User: The target is a DNA-binding protein H-NS-like C-terminal domain-containing protein.

Target sequence: MASKLPNIDNLSLPDLNELAARVQKAIAARKDEAKAEALNKLKALASAEGFSLDELMGKGPGGRRQRSDKGMKLKAKYVGPNGETYTGRGPTPKWLRTLERRGEKRDKFLVK

Starting antibody Fv, numbered sequentially along each chain (H: heavy, L: light, with target residues unprefixed): VH: EVQLVESGGGLVQPGGSLRLSCAASGFTFSVPSENWVRQAPGKGLEWVANILTLTDVIYYVDSVRGRFTISRDNAKNSLYLQMNSLRAEDTAVYYCARHGPTPGSGGATYIQYWGQGTLVTVSS VL: DIQMTQSPSTLSASVGDRVTITCRASQSDIDNLAWYQQKPRKAPKLLIYKASNLQSGVPSRFSGSGSGTEFTLTISSLQPDDFATYYCQQQDDIPWTFGGGTKVEIK

Expert: All structures and binding outcomes here are predictions from modeled complexes, not measurements.

User: H:Y59 hydrogen-bonds to E104 and rests against it and F109. Is Y to K at position H:59 a gain-of-affinity substitution?

Expert: No, it reduces predicted affinity, so the starting design remains the baseline. Lysine forms a salt bridge with E104 but sits near the positive K108 and loses F109. Repulsion and lost packing probably outweigh the new pairing.

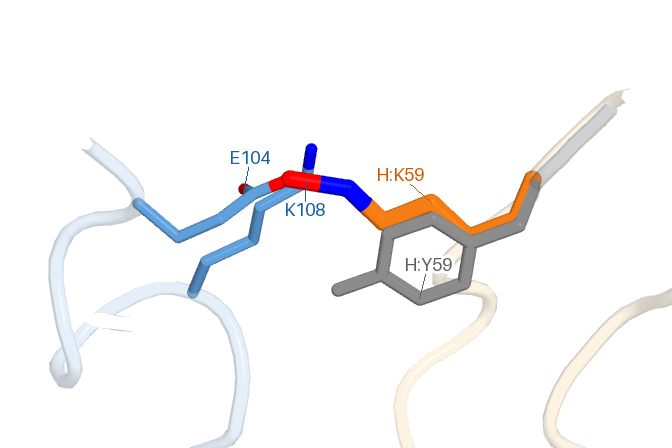
Y to K at position H:59, with the old side chain gray, the new one orange, and target E104 and K108 blue. Each close-up shows one of several predicted models, with close polar atoms joined by dashes; the description keeps to bonds found in a majority of the models.

User: H:T28 has no stable contact, and H:L54 lies against V79. What are T to I at position H:28 and L to I at position H:54 likely to do to binding?

Expert: Likely nothing, by prediction, so the baseline stands. H:I28 stays free and H:I54 keeps V79, plausibly a like-for-like exchange, though the pose moves.

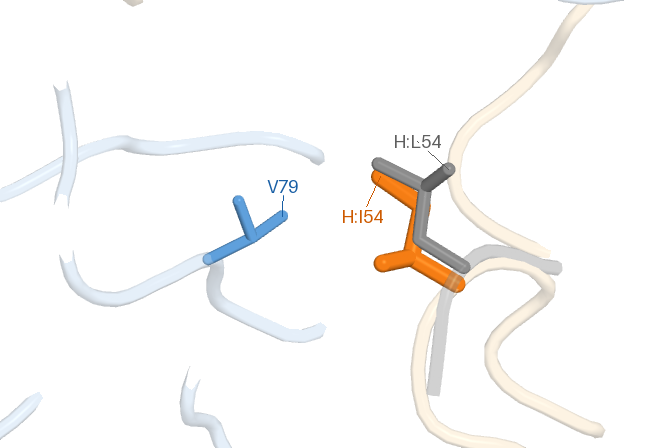
L to I at position H:54, beside V79.

User: H:G104, in CDR-H3, has no consistent partner. What happens to affinity with G to R at position H:104?

Expert: Predicted affinity rises, and this variant becomes the baseline. The pose changes, but arginine finds no lasting partner either, so the contacts don't explain the gain.

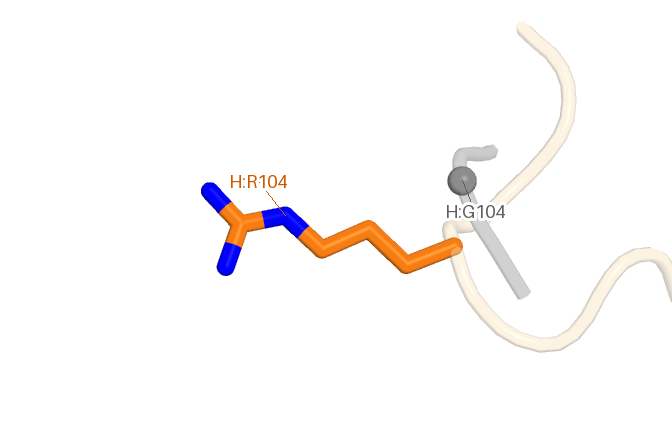
G to R at position H:104, with no target residue close enough to draw.

User: H:L54 now touches V79 and V111. Would L to S at position H:54 be a gain or a loss?

Expert: Neither one, as modeled, so leucine stays. Serine only grazes V79, while H:S33 gains a hydrogen bond to the P81 backbone, perhaps offsetting the lost packing.

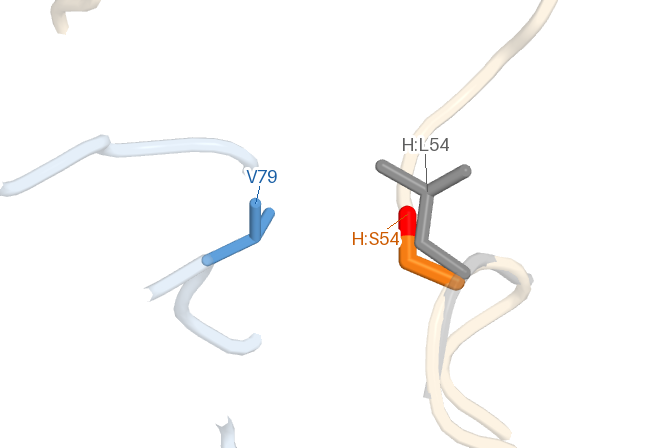
L to S at position H:54, beside V79.

User: The backbone of L:D29 hydrogen-bonds to K94. Is binding preserved with D to L at position L:29?

Expert: No, predicted binding is greatly reduced, and aspartate stays. Leucine makes no stable contact, and H:H99 lets go of N82, although CDR-H2 picks up K112. Aspartate may help hold its loop beside the positive K94.

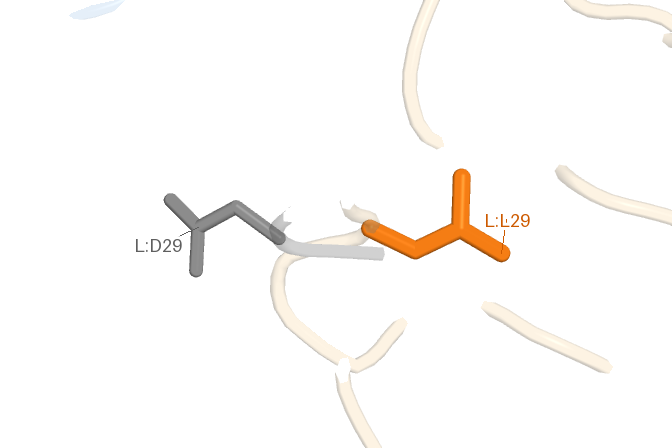
D to L at position L:29, with no target residue close enough to draw.

User: H:G106 shares a backbone hydrogen bond with T85, while L:D93 touches T98 and forms a salt bridge with R102. Do G to E at position H:106 and D to E at position L:93 improve affinity?

Expert: No, predicted affinity is about unchanged, and neither is kept. H:E106 merely brushes T85, and L:E93 keeps T98 without the salt bridge, suggesting both lost bonds are dispensable.

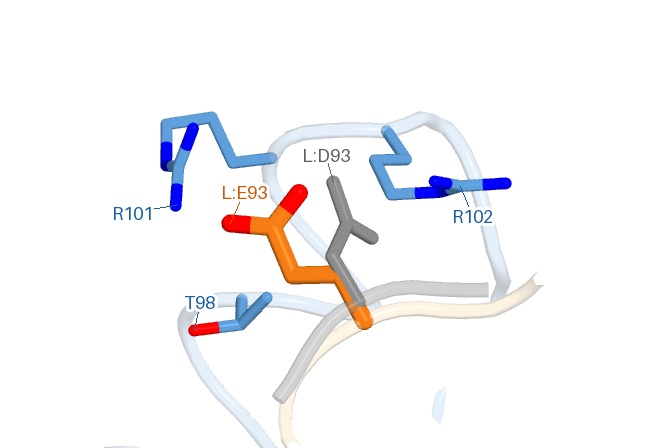
D to E at position L:93, with T98, R101 and R102.

User: H:L52 sits against P81 and F109, and H:L54 against V79 and V111. What are L to F at position H:52 and L to R at position H:54 likely to do to binding?

Expert: Diminish it sharply, by prediction, so both leucines stay. The same partners remain, and H:D56 gains a salt bridge with K112, so the contacts don't explain the drop. Extra bulk or charge may suit this nonpolar patch poorly.

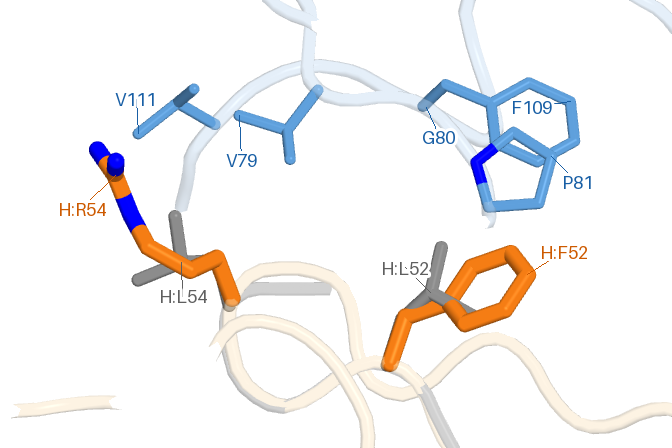
L to F at position H:52 and L to R at position H:54, with V79, P81, F109 and V111.

User: H:T102 hydrogen-bonds to the G83 backbone, and H:T109 pairs backbone to backbone with N82. What happens to affinity with T to F at position H:102 and T to V at position H:109?

Expert: Computed affinity rises, and both join the baseline. H:F102 lies against G83, H:V109 keeps the N82 bond, and H:S33 bonds to P81, while H:G106 releases T85. Glycine's exposed backbone may suit a flat ring, but neither substitution can be credited alone.

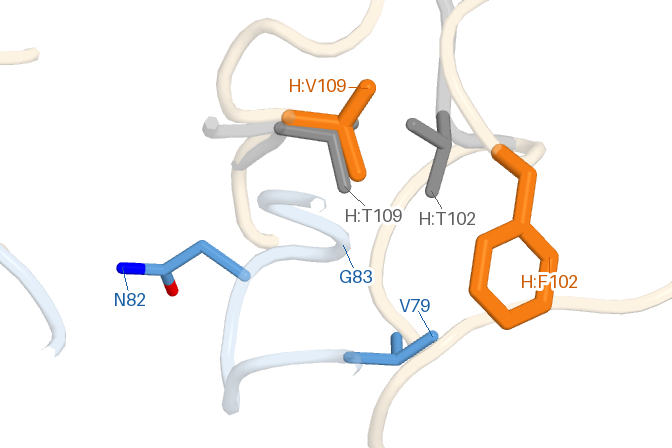
T to F at position H:102 and T to V at position H:109, with V79, N82 and G83.

User: H:L54 still contacts V79 and V111. Would L to Q at position H:54 be a gain or a loss?

Expert: Neither is predicted, so the baseline holds. Glutamine skims both valines, while a shifted pose brings H:F102 onto V79 and H:Y59 onto F109, possibly compensating.

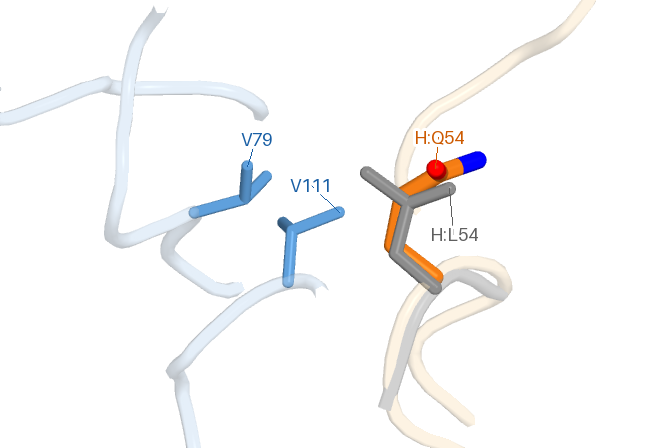
L to Q at position H:54, with V79 and V111.

User: H:R104 now grazes K73, and L:I94 holds R102 through packing and a backbone hydrogen bond. Is binding preserved with R to G at position H:104 and I to L at position L:94?

Expert: Yes, essentially preserved in the model, and the baseline is unchanged. In an altered pose, H:G104 brushes S47, A48 and G50, and L:L94 brushes L99 and R102. Arginine thus seems inessential in this combination.

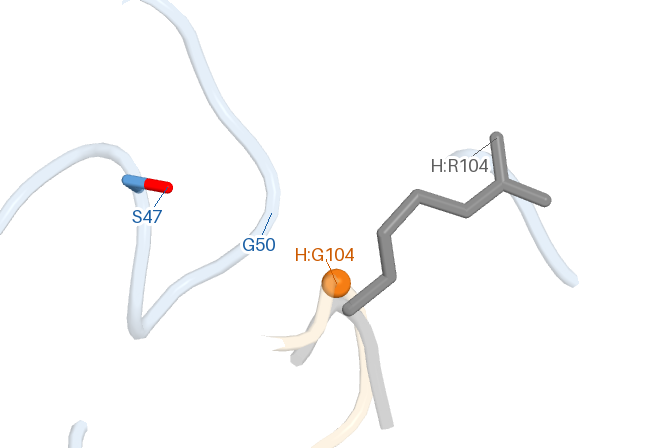
R to G at position H:104, with S47 and G50.

User: H:Y59 touches and hydrogen-bonds to E104, and H:V109 bonds to the N82 backbone. Do Y to F at position H:59 and V to S at position H:109 improve affinity?

Expert: Yes, predicted affinity improves, making this the baseline. H:F59 nestles against L99, E104 and F109, and H:S109 keeps the backbone bond, though L:D93 loses its salt bridge. Shedding the hydroxyl may settle the ring among nonpolar neighbors, but serine could also contribute.

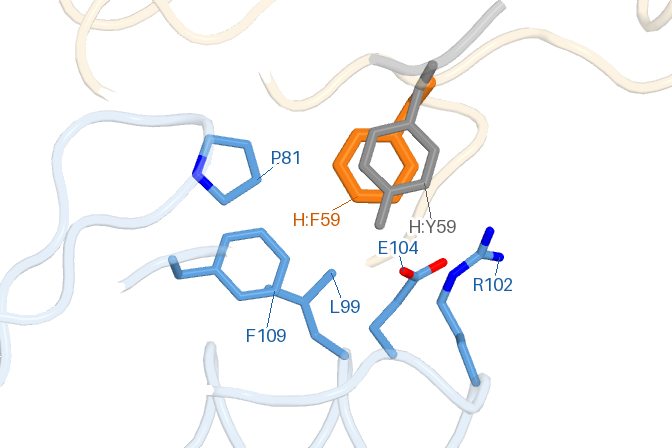
Y to F at position H:59, with L99, E104 and F109.

User: H:P32 rests on N82 and G83, and H:F102 on G83. What are P to L at position H:32 and F to Q at position H:102 likely to do to binding?

Expert: They are expected to diminish it greatly, so neither is kept. The pose moves, H:L32 retains only G83, and H:L54 loses V79, although H:Q102 hydrogen-bonds to G83 and T85. Those bonds perhaps cannot replace proline's rigidity or the aromatic surface.

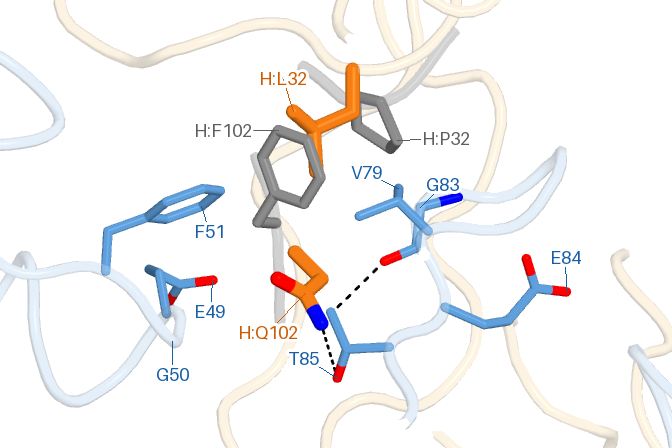
P to L at position H:32 and F to Q at position H:102, with V79, G83, E84 and T85.

User: Neither H:R104 nor H:S105 has a stable partner in the baseline. What happens to affinity with R to H at position H:104 and S to T at position H:105?

Expert: Modeled affinity holds steady, and so does the baseline. The pose changes, but neither new residue engages the target, which probably explains the tolerance.

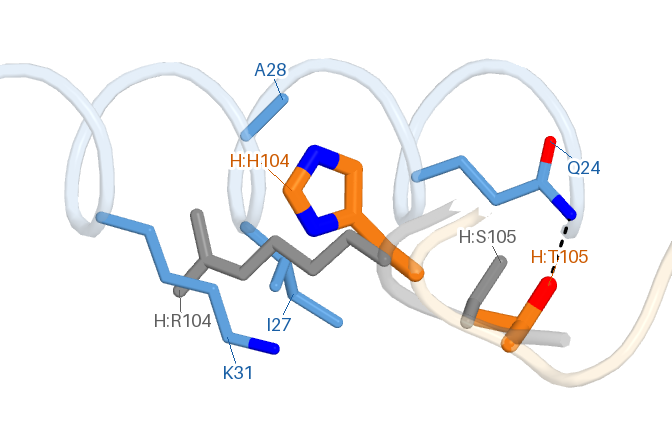
R to H at position H:104 and S to T at position H:105, with Q24, I27, A28 and K31.

User: H:S33 hydrogen-bonds to the P81 backbone, and H:A108 lightly touches N82 and E84. Would S to Y at position H:33 with A to Q at position H:108 be a gain or a loss?

Expert: A large predicted loss, so both are dropped. The variant cannot be placed reliably, leaving its contacts unknown. One or both larger side chains may crowd the target loop.

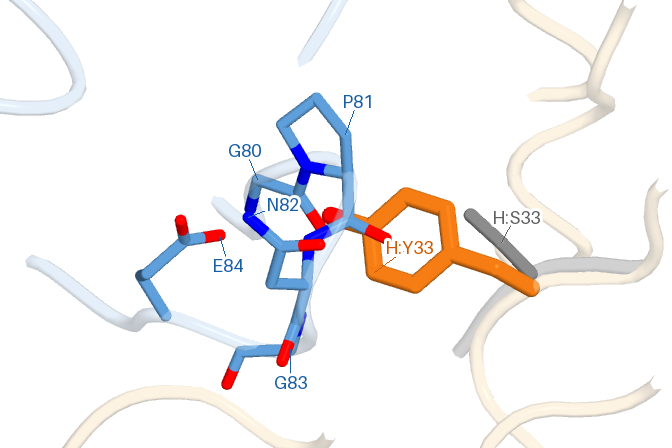
S to Y at position H:33, overlaid on the baseline pose beside G80 through E84.

User: H:F102 lies against G83. Is binding preserved with F to Y at position H:102?

Expert: Yes, predicted binding is essentially preserved, and phenylalanine stays. Tyrosine keeps G83 and adds a backbone hydrogen bond to N40 in a shifted pose, suggesting either ring serves.

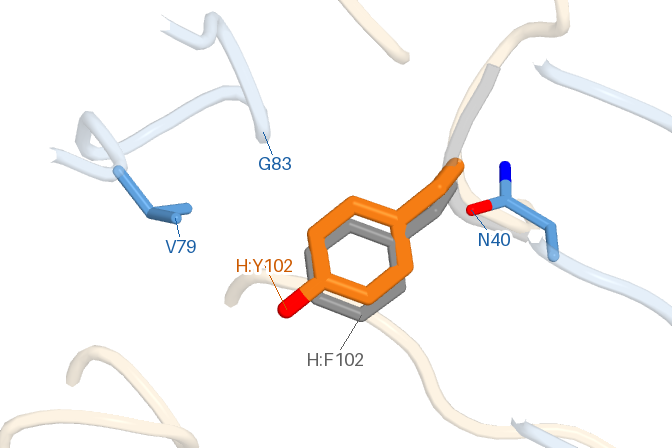
F to Y at position H:102, with N40, V79 and G83.

User: Which design is best overall, and what does this target want?

Expert: The best carries Y to F at position H:59, T to F at position H:102, G to R at position H:104 and T to S at position H:109. Its predicted binding is far better than the starting design's, with moderate confidence in the interface.

Its sequence: VH: EVQLVESGGGLVQPGGSLRLSCAASGFTFSVPSENWVRQAPGKGLEWVANILTLTDVIFYVDSVRGRFTISRDNAKNSLYLQMNSLRAEDTAVYYCARHGPFPRSGGASYIQYWGQGTLVTVSS VL: DIQMTQSPSTLSASVGDRVTITCRASQSDIDNLAWYQQKPRKAPKLLIYKASNLQSGVPSRFSGSGSGTEFTLTISSLQPDDFATYYCQQQDDIPWTFGGGTKVEIK

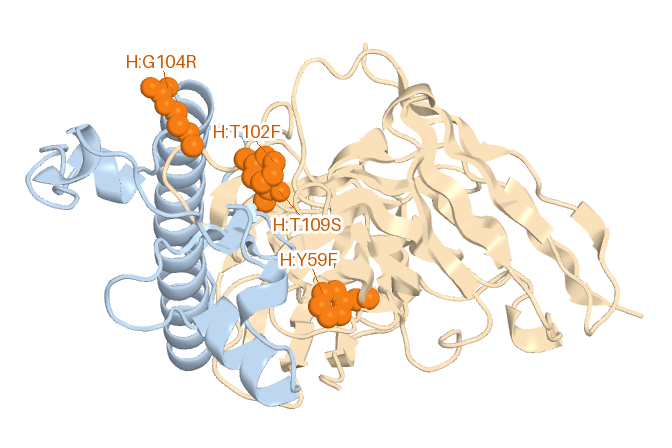
The final complex, with the target pale blue, the binder pale orange and the substituted side chains as orange spheres.

The predictions favor a close fit around target P81, N82 and G83. H:S33, H:H99, L:Q91 and the H:109 backbone supply hydrogen bonds, while H:P32, L:W96 and an aromatic ring at H:102 supply packing. Around F109 they favor nonpolar side chains, namely H:L52, H:V57 and H:F59, and beside K94 the acidic L:D29 and L:D31. H:54 tolerates several uncharged residues, and the benefit of H:R104 remains unexplained.

They disfavor lysine at H:59 and leucine at L:29. Three pairings are also worth avoiding, with the blame within each unresolved: H:F52 with H:R54, H:L32 with H:Q102, and H:Y33 with H:Q108.